# Tuning a minibinder against a Bacteroides leucine-rich repeat protein

The target is a leucine-rich repeat domain-containing protein from Bacteroides.

Target sequence, possibly a single domain: MYGSVIVPEKTFYGCSSLTEVKLLDSVKFIGEEAFESCTSLVSIDLPYLVEEIGKRSFRGCTSLSNINFPLSLRKIGANAFQGCINLKKVELPKRLEQYRYDFEDTTKFKWIK

Starting binder: QDIRVFLYLNDGNLVISVEDKRTGKRIQKEIASLVDAEEKLEEVKREAKENPGDFGPLARLMANVLKLFIEARRR

Predicted starting complex, target first:
């Protein structure tokens, strides 16, 4: 099996026309700035093995309104969701509450035990 | 534009598919090894040079994805 476990740094940086992406189920790490400025990306399903979301990985995804966070998630990088102005509500495990400041102030959280 | 990217495995090989949904144009590369990825990158660069219009943006995206995956493998 080809065992890529990362979405490399800046893979989709500035891809303003990207509206949909499907990632390998083997992915554990979303690289720094991997989806930064994907201004047309409305929704993304993070693979179920993702453990870390890199710094500024979705920074400036101004259309992003829906994202699922897998139970494997342990870390959200600095400013990962800065500029995600349409991300109004997210469901996030309570254990990750410390990362709430890596989202816009307007984001409301449903904390999952 | 309405660009969609799908990454998946086919019989252990990495498949990268990029599609412009508006025009129906698509580039798909199947990669079995690092050497194969480097060969595919050169193919895509040539395709981008030959097709600067609507096809060019897809080729440039594919090239960037391939390049970054190649670099990640070498680290």
């Amino acid at each position: 099996m080809y065992g890529s476990v990362i979405v490399p740094e800046k893979t989709f940086y500035g891809c303003s026309s990207l509206t949909e992406v499907k990632l390998l189920d083997s992915v554990k790490f979303i690289g720094e700035e991997a989806f930064e400025s994907c201004t047309s990306l409305v929704s993304i399903d993070l693979p179920y093995l993702v453990e870390e979301i890199g710094k500024r990985s979705f920074r400036g995804c101004t259309s992003l309104s829906n994202i699922n966070f897998p139970l494997s998630l342990r870390k959200i990088g600095a400013n990962a969701f800065q500029g995600c102005i349409n991300l109004k509500k997210v469901e996030l495990p309570k254990r990750l509450e410390q990362y709430r400041y890596d989202f816009e102030d307007t984001t409301k959280f449903k904390w999952i035990k | 534009q309405d660009i969609r990217v799908f990454l998946y495995l086919n019989d252990g090989n990495l498949v990268i598919s990029v599609e412009d949904k508006r025009t129906g144009k698509r580039i798909q590369k199947e990669i079995a090894s690092l050497v194969d990825a480097e060969e595919k990158l050169e193919e895509v660069k040539r395709e981008a040079k030959e097709n600067p219009g609507d096809f060019g943006p897809l080729a440039r995206l594919m090239a960037n994805v391939l390049k970054l995956f190649i670099e990640a493998r070498r680290r």

All structures and binding outcomes here are computed predictions, not measurements.

## The first strand and its neighbours

If R4N and L9F go into the binder, is the complex more or less stable? Prediction: much less stable, so the starting design remains the current lead.

On the binder's first strand, R4 forms a salt bridge with target E20, and L9 rests on target L24. Asparagine removes the charge and phenylalanine adds bulk. Either could explain why this design has no reliable docked structure.

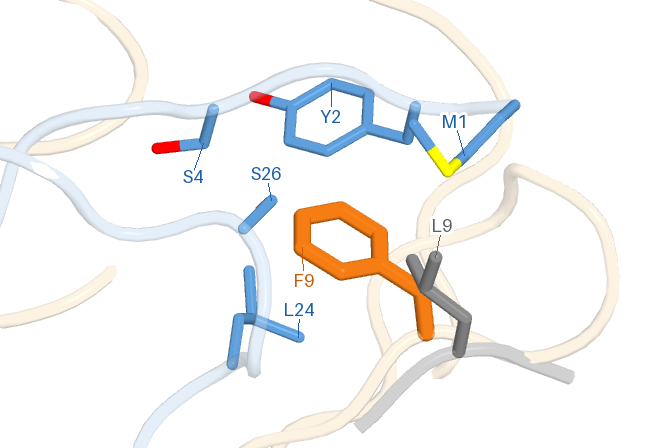
L9F laid onto the earlier pose near target Y2 and L24, with the old side chain gray, the new one orange and target residues blue. These views use one predicted model apiece and draw its polar contacts as dashes; the discussion ignores those that don't recur across predictions.

Are L7Y and G12H tolerated without loss of affinity? Prediction: no, affinity falls sharply.

Binder L7 hydrogen-bonds backbone to backbone with target K22 and lies against L23 and L24, while binder G12, in a loop, grazes target M1 and Y2. No convincing complex emerges after the swaps. A hydroxyl among leucines may be costly, as may the loop's loss of a flexible glycine.

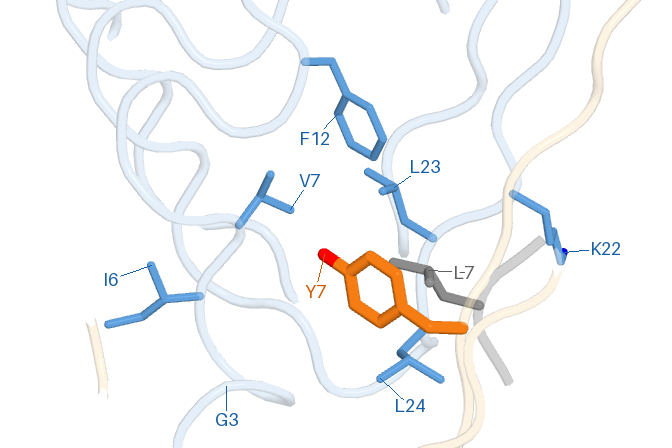
L7Y near target F12, K22, L23 and L24.

Do V5A and L68A weaken or strengthen binding? Prediction: they strengthen it, and this design becomes the current lead.

Binder A5 gives up valine's contact with target L18 but keeps F12 and the backbone bonds to E20 and K22. On the binder's second helix, A68 keeps target T11 and loses P8. Binder L61 now reaches target F12 and C15, although binder L7 leaves target L24 and binder N64 loses its hydrogen bond to target T11. Smaller side chains may let the helix settle differently, but neither swap can be credited alone.

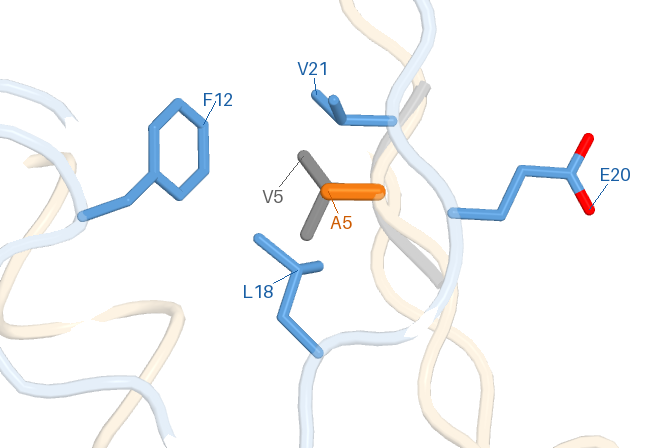
V5A beside target F12, L18, E20 and V21.

Are L14I and V65L expected to increase affinity? Prediction: no, a large decrease is expected.

Position 14, on the binder's second strand, touches target L24 either way. Binder V65 meets target T11 and F12, whereas leucine meets only F12. Binder L7 regains target L24, but binder F69 loses target P8. Perhaps the longer side chain at 65 nudges the helix away.

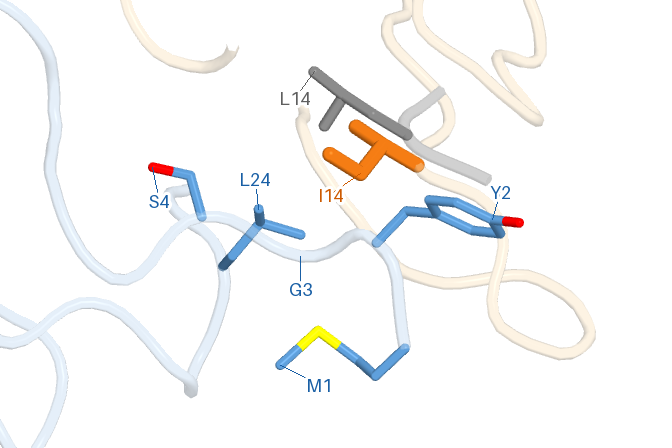
L14I near target Y2 and L24.

Do D2N and F69L give stronger binding than the current lead? Prediction: no, binding weakens.

Binder N2 preserves aspartate's hydrogen bond to target T19, and binder L69 still touches target P8. The loss appears elsewhere, between binder A5 and target F12. Removing the aromatic ring may shift the hydrophobic packing, though the local contacts offer no explanation.

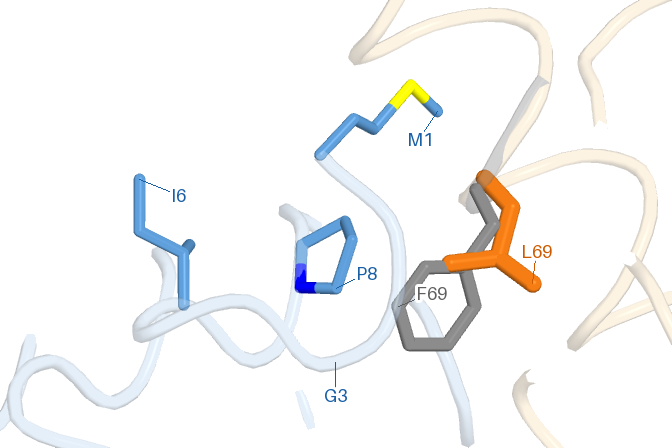
F69L beside target G3, I6 and P8.

With D2N and L7A, is the complex more or less stable? Prediction: far less stable.

Binder N2 again holds target T19. Binder A7 keeps the backbone bond to target K22 and picks up L24, and binder K21 gains a salt bridge to target E20. These contacts don't explain the drop. Since D2N is shared with the previous, milder loss, suspicion falls on the space that alanine leaves unfilled.

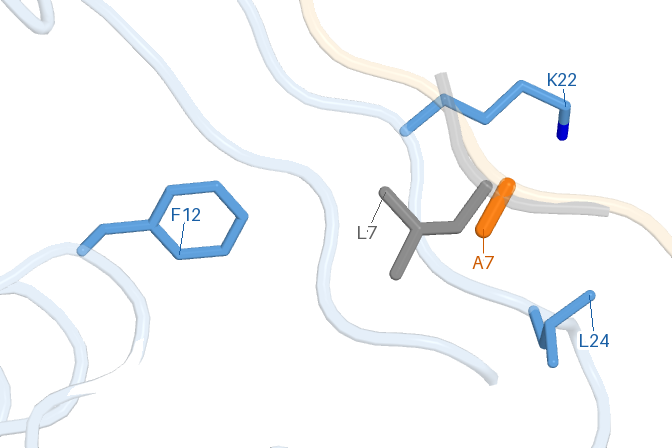
L7A near target F12, K22 and L24.

Can the binder take A5L and A72Y without losing affinity? Prediction: no, affinity is lost.

Binder L5 retains its backbone bonds and adds target V21 to F12. Binder Y72 adds target I6 to P8, and binder L7 regains target L24. Extra contact need not mean a better fit, and the added bulk may crowd the strand and helix.

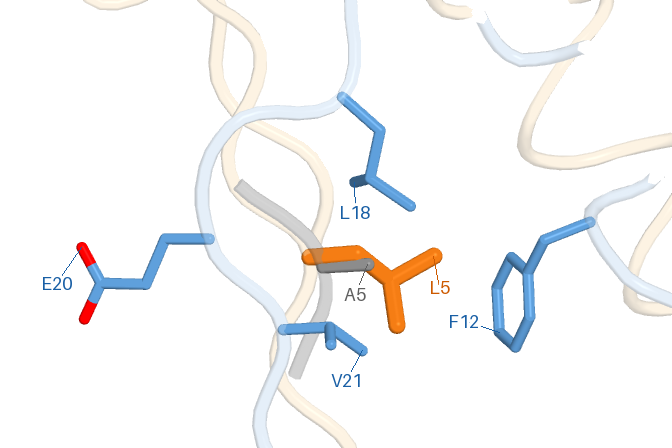
A5L beside target F12, L18 and V21.

## The rim and the hydrophobic centre

Do Q1E and R73I weaken or strengthen binding? Prediction: neither, it holds about steady, and the current lead stays.

Binder E1 lies against target S17 just as glutamine does. Binder R73 leans on target Y2, whereas isoleucine finds no lasting partner, which suggests that this peripheral contact is dispensable.

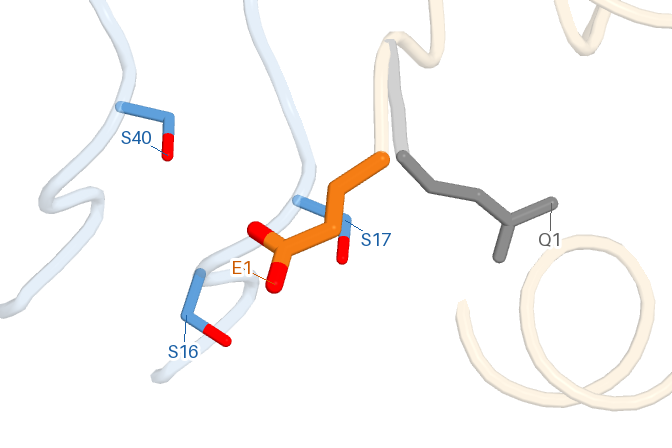
Q1E near target S16 and S17.

Should A5G and L61F increase affinity? Prediction: no, it should drop steeply.

In the current lead, binder A5 and L61 both touch target F12, with L61 also reaching target C15. The new design cannot be placed with confidence. Glycine removes a methyl group and may loosen the strand, while a rigid phenyl ring may fit poorly at 61.

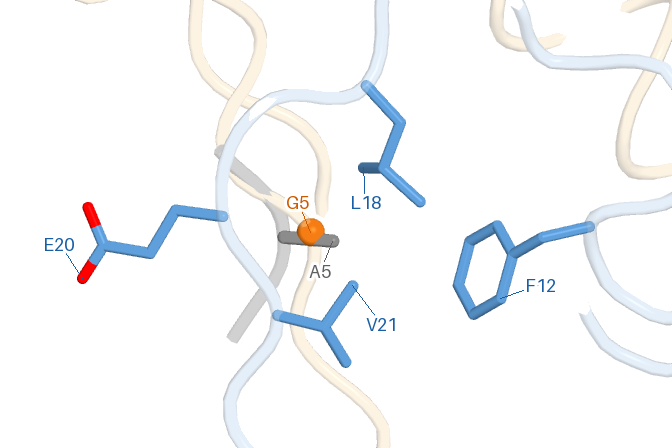
A5G beside target F12, L18 and E20.

Do F6H and Y8H bring stronger binding? Prediction: no, binding roughly matches the current lead, which is kept.

Like phenylalanine, binder H6 lies along target K22, and it adds a hydrogen bond to E20. Binder position 8 only brushes target L24 with either ring, and binder L7 regains that leucine. The new hydrogen bond may merely replace one with water.

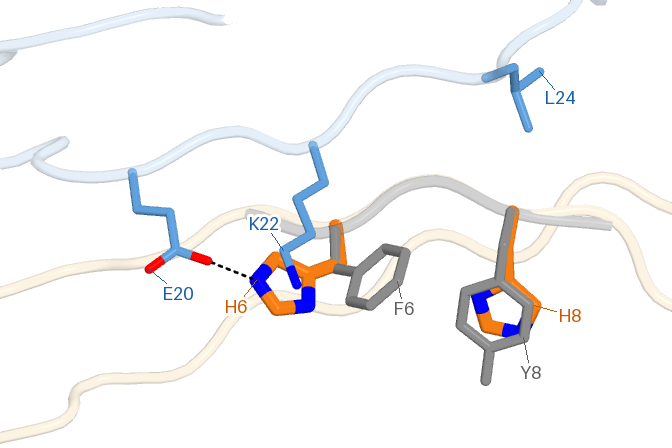
F6H and Y8H near target E20, K22 and L24.

If A68N and R73M go in, is the complex more or less stable? Prediction: less stable.

Binder N68 keeps target T11 and adds K10, hydrogen-bonding to its backbone. Binder M73 retains target Y2, now also touched by binder A72, and binder N64 bonds to target T11 again. The gains don't account for the result, though stripping water from asparagine may cost more than its bond returns.

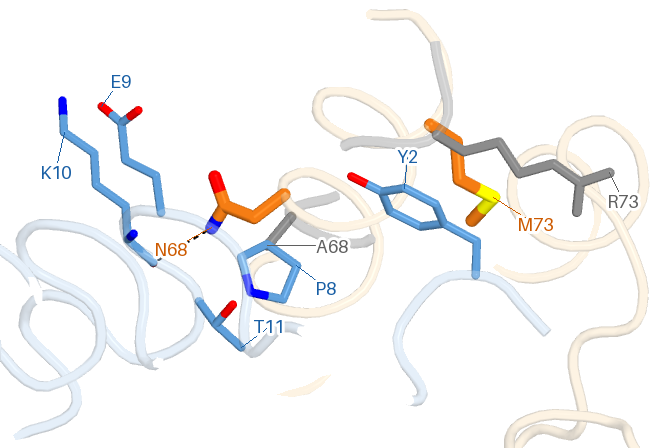
A68N and R73M near target Y2, K10 and T11.

Are L61R and V65A tolerated without loss of affinity? Prediction: no, the loss is large.

Binder L61 covers target F12 and C15, and binder V65 covers target T11 and F12. With a charge at one position and less hydrophobic surface at the other, no dependable binding mode appears. The swaps probably leave target F12 poorly shielded.

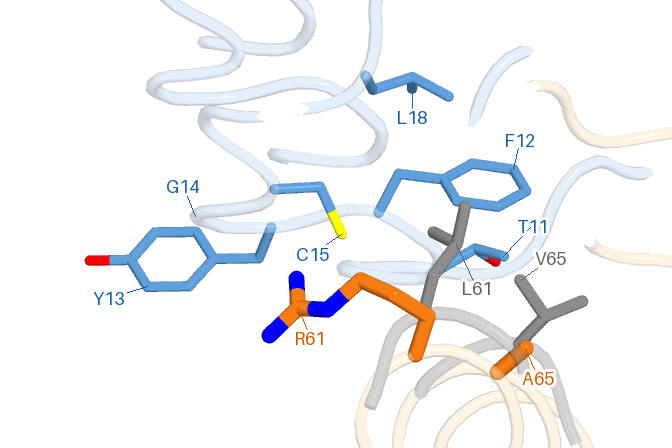
L61R and V65A around target T11, F12 and C15.

Do Q1D and L7F weaken or strengthen binding? Prediction: neither, so the current lead is unchanged.

Binder D1 only skims target S17, where glutamine makes fuller contact. Binder F7 keeps the backbone bond to target K22 and gains F12, V21, L23 and L24. A ring seems to fit here, so the earlier loss with L7Y more likely reflects its hydroxyl or the accompanying G12H.

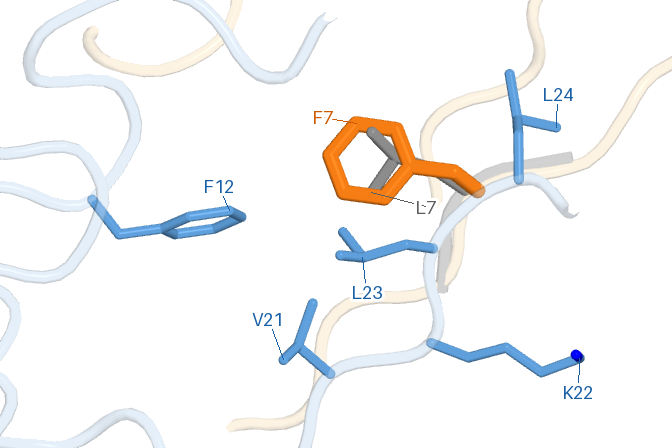
L7F among target F12, V21, L23 and L24.

Are A5H and F69L expected to raise affinity? Prediction: no, a severe decrease is expected.

Binder A5 sits against target F12 and binder F69 against target P8, but the swapped design has no trustworthy placement. F69L accompanies a milder loss when paired with D2N, hinting that a bulky, polar histidine suits position 5 poorly.

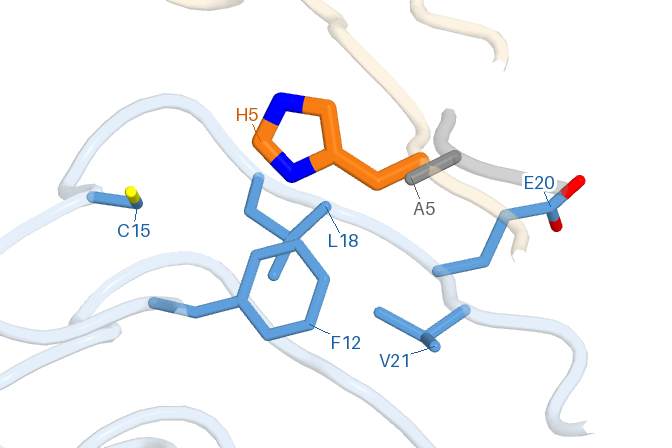
A5H beside target F12, L18 and V21.

## Both ends of the helix face

Do L61E and A72S give stronger binding than the current lead? Prediction: no, binding weakens greatly.

Binder L61 contacts target F12 and C15, and binder A72 contacts target P8. With both made polar, no well-defined complex is found. Burying glutamate's charge beside target F12 is a plausible cause, though serine may contribute.

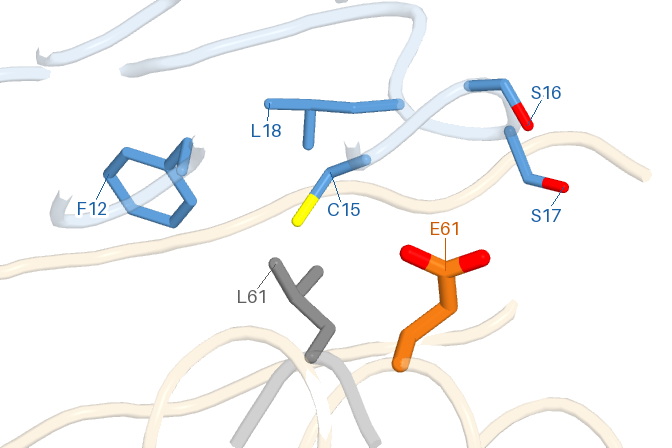
L61E near target F12, C15 and L18.

With L61Y and A72E, is the complex more or less stable? Prediction: more stable, making this design the current lead.

Binder Y61 gives up target F12, keeps C15, adds S17 and L18, and hydrogen-bonds to the backbone of S16 and S17. Tyrosine seems to suit this target loop, offering a ring for packing and a hydroxyl for the backbone. Binder E72 keeps target P8 and adds I6, presumably through its methylene groups. The two contributions cannot be separated.

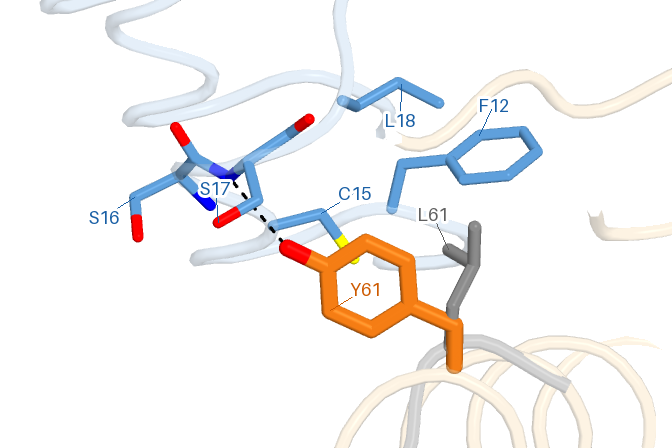
L61Y near target C15, S16, S17 and L18.

## What this target wants

The best design carries V5A, L61Y, L68A and A72E, and is predicted to bind far better than the start.

Final binder: QDIRAFLYLNDGNLVISVEDKRTGKRIQKEIASLVDAEEKLEEVKREAKENPGDFGPLARYMANVLKAFIEERRR

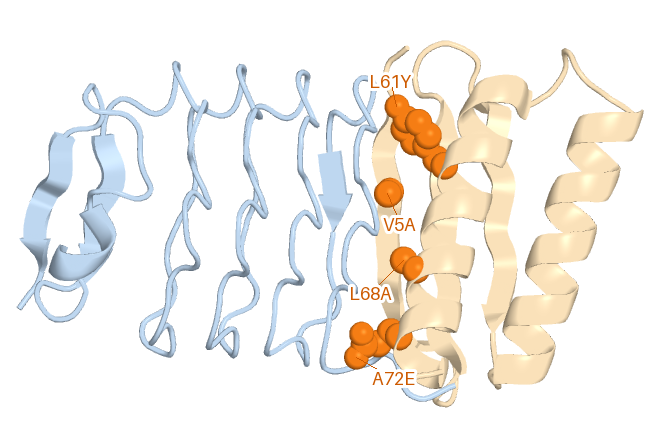
The final complex, with the target pale blue, the binder pale orange and V5A, L61Y, L68A and A72E as orange spheres.

The predictions favor a binder strand whose positions 3, 5 and 7 pair with the backbone of target S17, T19, E20 and K22. Alanine is preferred at 5, and a large hydrophobe, leucine or phenylalanine, at 7. The best design also keeps binder D2 on target T19, binder R4 paired with target E20, and binder L9 and L14 on target L24.

On the binder's helix, they favor tyrosine at 61 against the target's C15 to L18 loop and valine at 65 over target T11 and F12. Binder A68, F69 and E72 gather around target P8. Binder positions 1, 6, 8 and 73 appear more forgiving.

Because the swaps come in pairs, the cautions are inferences. The predictions argue against glycine or bulk at binder position 5, alanine or tyrosine at 7, charge at 61, resizing 65 and leucine at 69. They also repeatedly show that added contacts alone do not make a better design.